Side-chain variants of a minibinder against a gene transfer agent protein

This site on a gene transfer agent protein mixes greasy helical side chains with several glutamates and an adjoining loop. A binder has to cover the nonpolar surface while leaving the nearby carboxylates either in water or with suitable partners. All structures and outcomes here are computed, and none is measured.

Target sequence: MANPYAGEVALTVDGQTYAMKLTLGVLAELEHELEAGSLVAVVERFEAGQYRTRDVLLLLKAGLRGGGWTGQIGDLAQADIEGGPIHAARAAATLLARAFALPETASGP

Starting binder, 88 residues: MSQEEFDELIRRVREIMEEQTRYIERGEFPEEKMREFRRVAENLKEILEKEKKKMSFENRYMLLKVYLNNKRLLKRAEEAKRELEAAQ

Here is the predicted structure of the unmutated complex.
């Protein structure tokens, strides 16, 4: 069960539901895996609505690994993600929003 | 940069963001101020890209959060300015 106050996002992959989270460890791994881009660039593409399929898959992989999943990005590309590509992209965007929440926003809780 | 210098940078940027929020709330978009706020965002992005190896991941993560919040305020201000101009 995903806890949104802990930055978790639920995703069902091949019939199994995971509580995805971008932990500091997986964020560091994700940054290392990015080719010519950076984490900044990925986030900026999502905010502009210009994300790529690869952005979505990398984020979901990182989030799933933060939630205990042990597969590879190729496994995820072939997987049956409940809700289809639009839900997958929305889940990735939600992961980013929660991982990069504005910690100093005046309107906190 | 030292941790103290980093903490000071974050505090200063937060103060500038508070100022920007007040301009948005007042519906004021003086071009000089808008350029100043854009420059702050550009400086933050430059630090993120050019000093990556000189900051801990935790500091880079915090700076990225602050940078993204700053950009969001800029987009709000630019959108509000366009809406004001369209109503003229």
């Amino acid at each position: 069960m995903a806890n949104p106050y802990a930055g978790e996002v639920a995703l069902t992959v091949d019939g199994q539901t995971y509580a995805m989270k971008l932990t500091l460890g997986v964020l560091a791994e994700l940054e290392h895996e990015l080719e010519a881009g950076s984490l900044v660039a990925v986030v900026e593409r999502f905010e502009a609505g210009q994300y790529r399929t690869r952005d979505v898959l990398l984020l979901l992989k990182a989030g799933l690994r933060g939630g205990g999943w042990t597969g590879q990005i190729g496994d995820l590309a072939q997987a049956d993600i409940e809700g289809g590509p639009i839900h997958a992209a929305r889940a990735a965007a939600t992961l980013l929003a929660r991982a990069f929440a504005l910690p100093e926003t005046a309107s906190g809780p | 940069m030292s941790q103290e210098e980093f903490d000071e940078l974050i505090r200063r940027v937060r103060e500038i963001m508070e100022e920007q929020t007040r301009y948005i709330e007042r519906g004021e978009f003086p071009e000089e101020k808008m350029r100043e706020f854009r420059r702050v965002a550009e400086n933050l992005k430059e630090i993120l890209e050019k000093e990556k190896k000189k900051m801990s991941f935790e500091n880079r993560y915090m700076l990225l959060k602050v940078y993204l919040n700053n950009k969001r305020l800029l987009k709000r201000a630019e959108e509000a300015k366009r809406e004001l101009e369209a109503a003229q």

At the start, binder helix 3 lays F57, Y61, L64 and L68 across a target patch that includes L24, L27, L39, V40, V43 and F100. Binder R60 pairs with target E31, and binder K45 and K71 with target E44. Each design is made from and compared with the template, meaning the best design so far. Mutations are always in the binder.

Should Y67→F be adopted, the target is predicted to be held about equally tightly. On helix 3, the tyrosine forms a hydrogen bond to target E44. Phenylalanine lacks the hydroxyl and only grazes target V40 and E44. The bond seems to be worth little, perhaps because water or the binder's lysines can satisfy that carboxylate. The template keeps Y67.

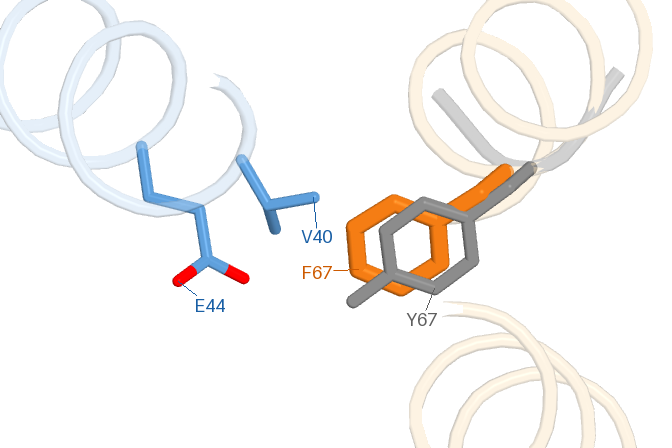
Y67→F beside target V40 and E44, with the old side chain gray, the new one orange and target residues blue. In every panel, a dashed line is a polar contact in that particular model; the text follows the consensus of the predictions, so the two can differ.

After E18→R, the binder is expected to bind tighter. Neither side chain has a lasting target contact from this helix 1 position, but elsewhere binder R14 gains a salt bridge to target E104, K65 meets target L102, and N69 hydrogen-bonds to target T105. Replacing an acid with a base plausibly makes helix 1 a better neighbor for the loop bearing target E104. This design becomes the template.

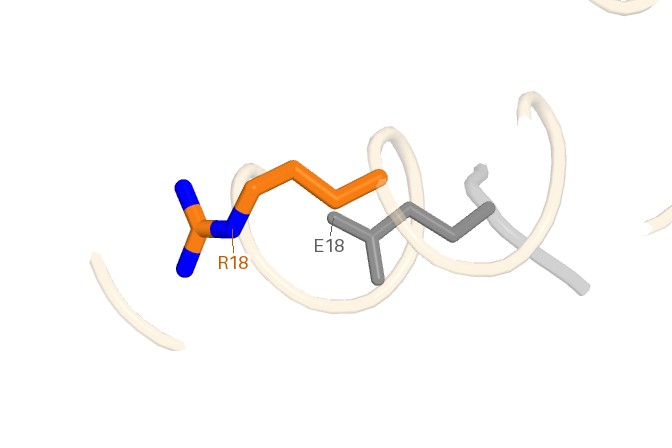
E18→R, with no target residue near enough to be drawn.

A note on K65→M: it weakens predicted affinity for the target. The helix 3 lysine rests against target F100 and L102, whereas methionine reaches only F100. Binder Y67 picks up target V40, but R14 loses its bridge to target E104, and N69 loses hydrogen bonds to target T105 and the F100 backbone. Lysine may help position the target loop, and it stays.

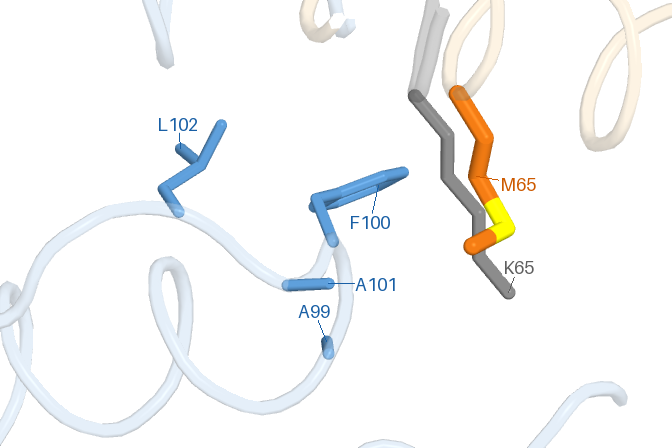
K65→M with target A99, F100, A101 and L102.

Due to L64→F, the modelled interaction is undermined. Leucine sits in the middle of helix 3's binding face, against target L39, V40 and F100. The phenylalanine design yields no reliable placement on the target, so its contacts cannot be compared. A rigid ring may be too bulky for this space. The mutation is dropped.

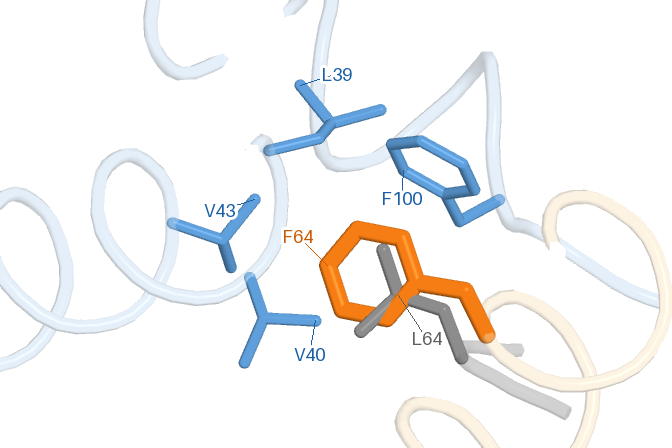
L64→F among target L39, V40, V43 and F100.

Should L64→M be adopted, the target is predicted to be held far more tightly. Methionine touches the same target L39, V40 and F100. Binder V66 gains contact with target L102 and Y67 with target V40, while L48 eases off target V40 and N69 loses its bond to target T105. These exchanges do not obviously explain so large a gain, though a flexible, unbranched chain may fit the space more comfortably. M64 joins R18 in the template.

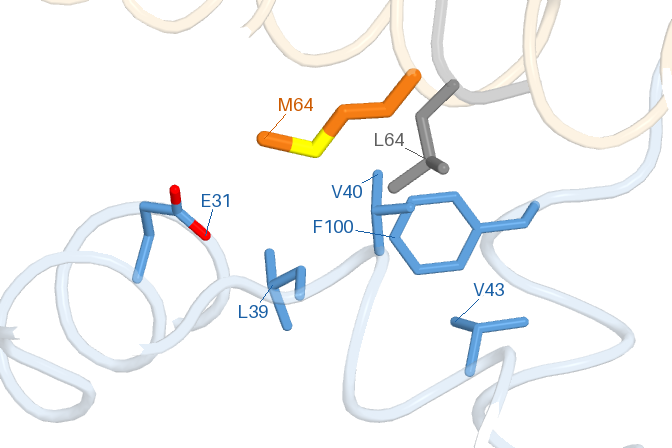
L64→M with target E31, L39, V40, V43 and F100.

After Y61→V, the binder is expected to bind far more loosely. This helix 3 tyrosine spans target L24, L27, A99 and F100 and hydrogen-bonds to the A99 backbone. Valine retains only target L24. The short side chain probably leaves much of the patch uncovered, and its beta branch is also less suited to a helix. Y61 stays.

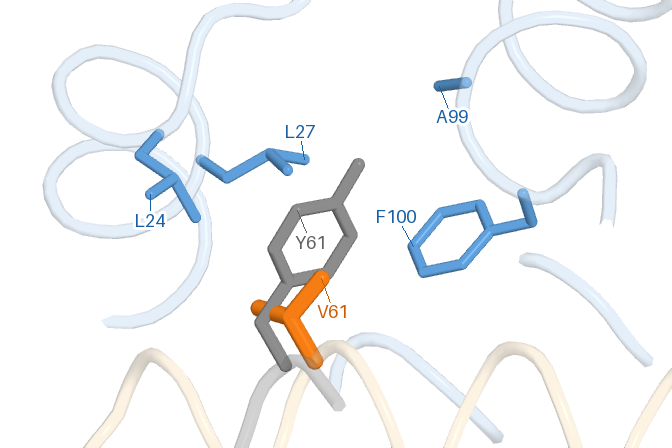
Y61→V facing target L24, L27, A99 and F100.

A note on T21→R: it leaves predicted affinity about as is. Threonine on helix 1 has no persistent target contact in this template, and arginine merely brushes target E104. Binder R14 gains a hydrogen bond to the backbone of target P103, with no evident benefit. The added charge forms no salt bridge of its own and is not carried forward.

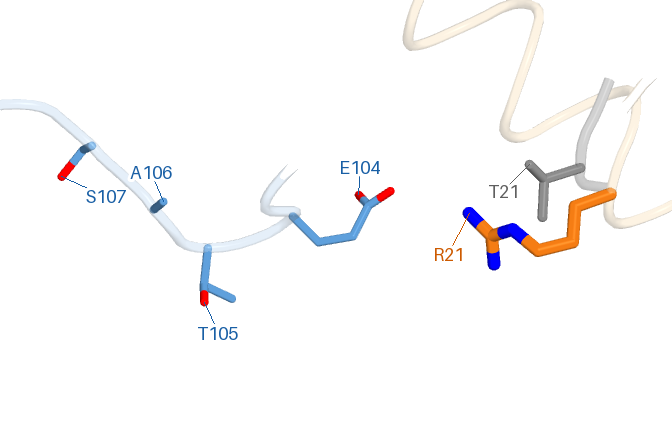
T21→R near target E104, T105, A106 and S107.

With K52→R, the modelled interaction is essentially undisturbed. The helix 2 lysine hardly reaches target E31, while arginine forms a salt bridge with it and a hydrogen bond to the backbone of target G37. The cost of shedding water and fixing a long side chain may cancel what these bonds offer. The template keeps K52.

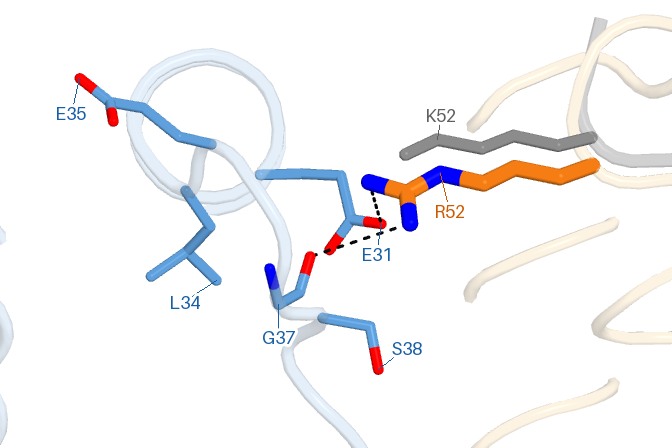
K52→R with target E31, L34, E35, G37 and S38.

Should M64→N be adopted, the target is predicted to be held far more weakly. Asparagine keeps target V40 but gives up L39 and F100, and binder F57 loses target L24. A short polar amide probably underfills this greasy space and finds little to replace its water. Together with leucine and phenylalanine, it suggests that position 64 needs both nonpolar character and a suitable shape. M64 stays.

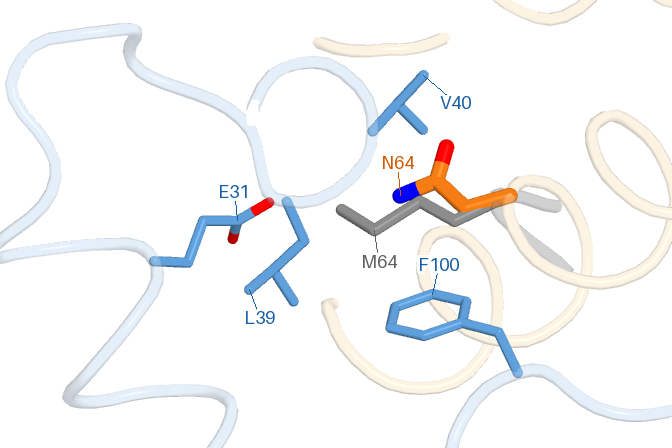
M64→N beside target E31, L39, V40 and F100.

After E25→D, the binder is expected to bind much as before. The mutation shortens a helix 1 side chain by a methylene and preserves its charge. Neither version engages the target consistently in this comparison, so there seems little to gain or lose. The template is unchanged.

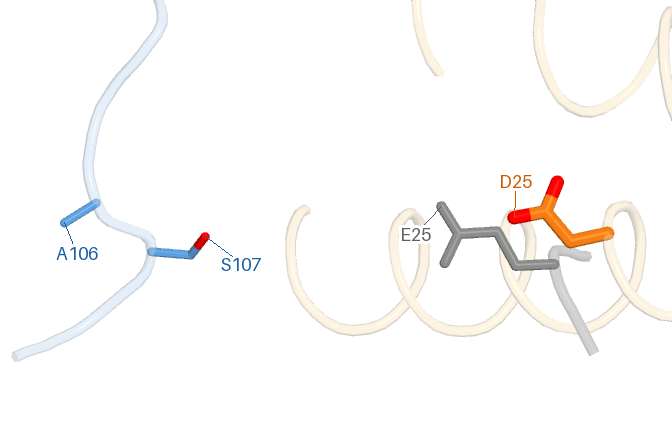
E25→D near target A106 and S107.

A note on Y61→L: it weakens predicted affinity. Leucine holds on to target L27 and F100 but loses L24 and A99, including the backbone hydrogen bond. The penalty is smaller than with valine, consistent with leucine covering more of the patch. Neither aliphatic residue supplies tyrosine's reach or its hydroxyl, and Y61 is retained.

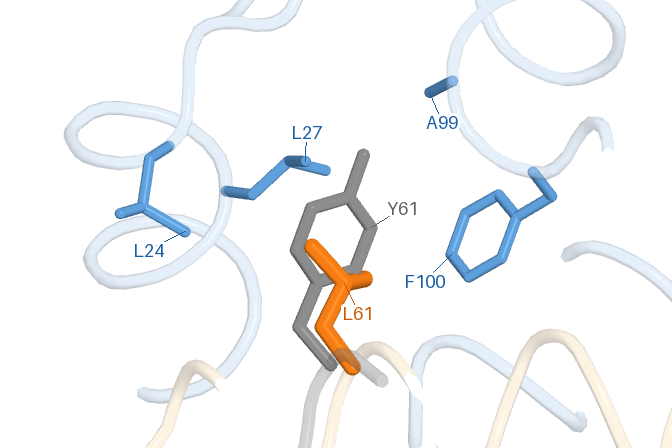
Y61→L facing target L24, L27, A99 and F100.

With T21→Y, the computed interaction is about as strong as before. Where threonine has no regular partner, the much larger tyrosine only skims target E104. As with arginine, extra length finds no firm contact, which suggests a tolerant position at the edge of the interface. T21 stays.

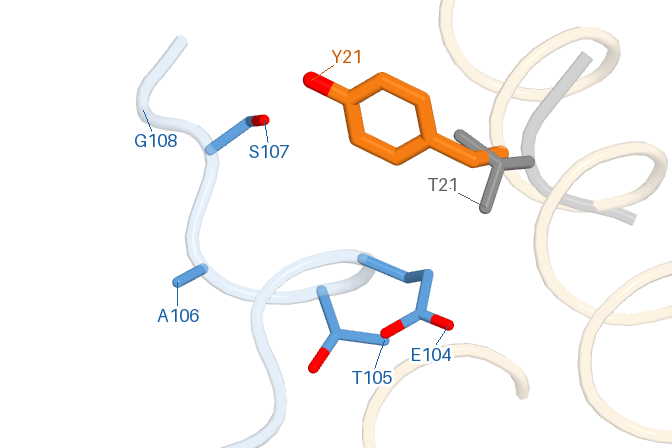
T21→Y alongside the target stretch from E104 to G108.

Should L48→F be adopted, the target is predicted to be held more tightly. Leucine on helix 2 has only a glancing contact with target V40 in this template, and the larger ring settles against it, plausibly filling a gap. On helix 1, binder R14 and R18 now both lie against target E104, and R18 gains a salt bridge to it. The benefit could come from the ring, those distant contacts or both. F48 enters the template.

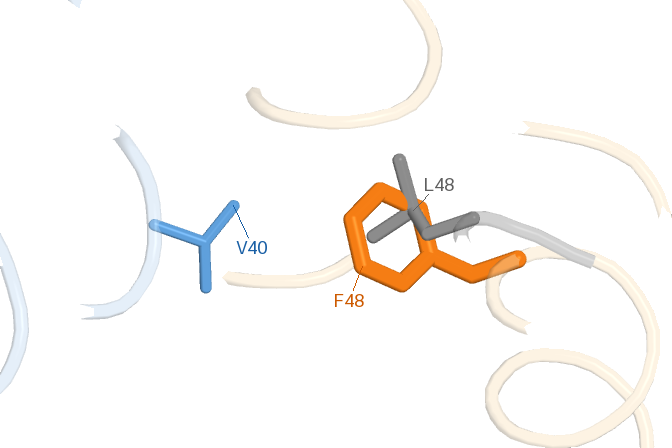
L48→F next to target V40.

After F57→Y, the binder is expected to bind more loosely. Both rings on helix 3 contact target L24, L27, A28 and E31, and the new hydroxyl adds a hydrogen bond to the L27 backbone. However, binder Y61 loses its packing against target A99, and M64 loses target F100. Accommodating the hydroxyl may shift the helix enough to cost more than the bond returns. F57 stays.

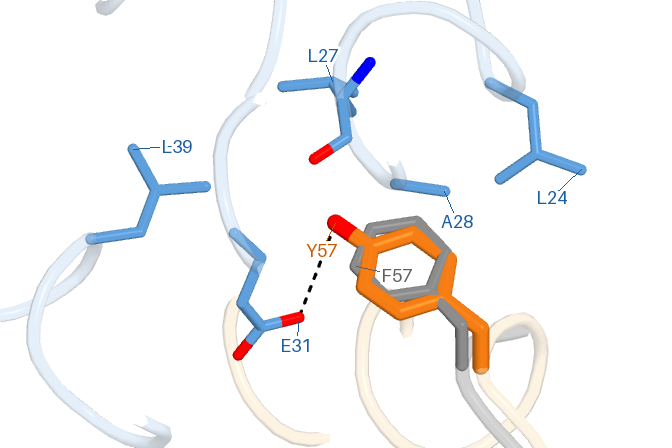
F57→Y among target L24, L27, A28, E31 and L39.

A note on R14→E: it greatly weakens predicted affinity. The helix 1 arginine lies along target E104 and pairs with its charge, whereas glutamate just brushes target L102. Binder R18 also loses its hold on target E104, as does T21, which in this template hydrogen-bonds to that residue's backbone. Repulsion between the acids probably pushes the loop away. The mutation is dropped.

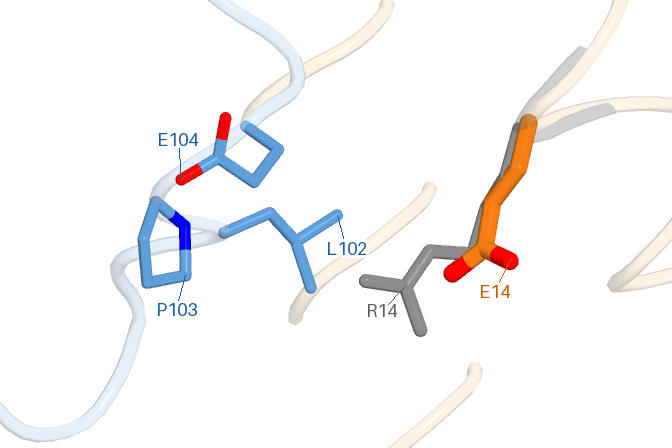
R14→E with target L102, P103 and E104.

Due to K65→M, now made on the template carrying M64 and F48, the modelled interaction is severely undermined. This time methionine keeps both target F100 and L102. Binder R76 gains a hydrogen bond to target S107, but Y61 loses its packing against target A99 and L68 loses target V40. The local contacts do not explain the size of the drop. Since methionine does worse in both backgrounds, lysine's charge may matter even without a salt bridge. K65 stays.

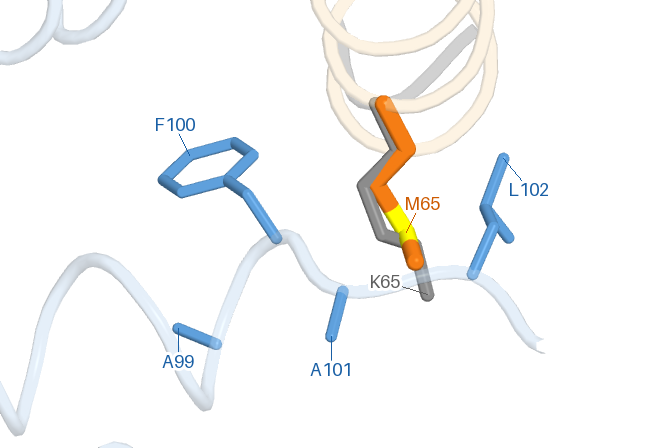
K65→M in the F48 template, with target A99, F100, A101 and L102.

Should R14→L be adopted, the target is predicted to be held more weakly. Leucine cannot form the salt bridge and touches target L102 and E104 only lightly. Binder T21 loses its bond to the target E104 backbone, and L73 and R76 lose target T105. The penalty is milder than with glutamate, as expected if removing an attraction costs less than turning it into a repulsion. R14 is retained.

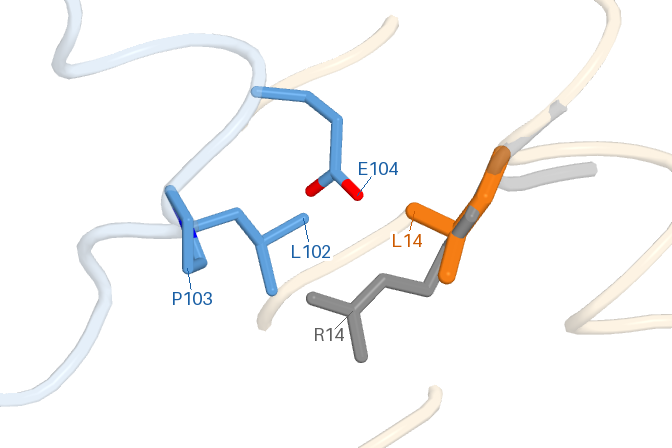
R14→L with target L102, P103 and E104.

After R72→K, the binder is expected to bind about as before. Arginine on helix 3 forms a salt bridge with target E47, and lysine preserves it while also resting against that side chain. Either positive group appears to serve. The template keeps R72.

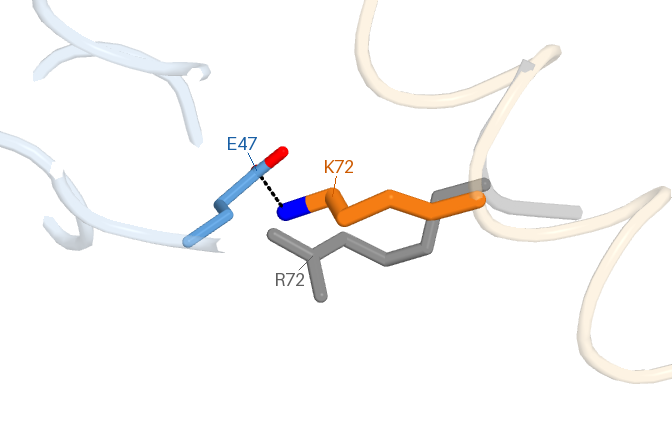
R72→K beside target E47.

The best design overall carries E18→R, L48→F and L64→M. It is predicted to bind far better than the start, and its interface is modelled with confidence.

Final sequence: MSQEEFDELIRRVREIMREQTRYIERGEFPEEKMREFRRVAENLKEIFEKEKKKMSFENRYMLMKVYLNNKRLLKRAEEAKRELEAAQ

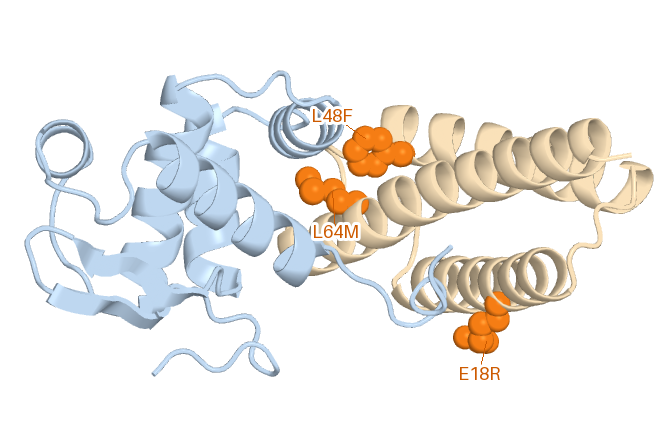
The whole final complex, with the target pale blue, the binder pale orange and the side chains from E18→R, L48→F and L64→M as orange spheres.

For this target, the predictions favor a closely fitted nonpolar face on binder helix 3. Position 57 prefers phenylalanine to tyrosine against target L24, L27 and A28. Position 61 prefers tyrosine, which covers the patch and reaches the target A99 backbone. Position 64 does best with flexible methionine against target L39, V40 and F100, and phenylalanine at 48 extends the coverage of V40 from helix 2.

Toward the target loop, the predictions favor positive side chains: arginines at binder positions 14 and 18 facing target E104, and lysine at 65 beside target F100 and L102. Binder positions 21, 25, 52, 67 and 72 tolerate the substitutions tried without a clear gain. The changes to avoid, on these predictions, are an acid or a lost charge at 14, methionine at 65, smaller aliphatic residues at 61, a rigid ring or short amide at 64, and an added hydrogen bond that comes at the expense of neighboring nonpolar contacts.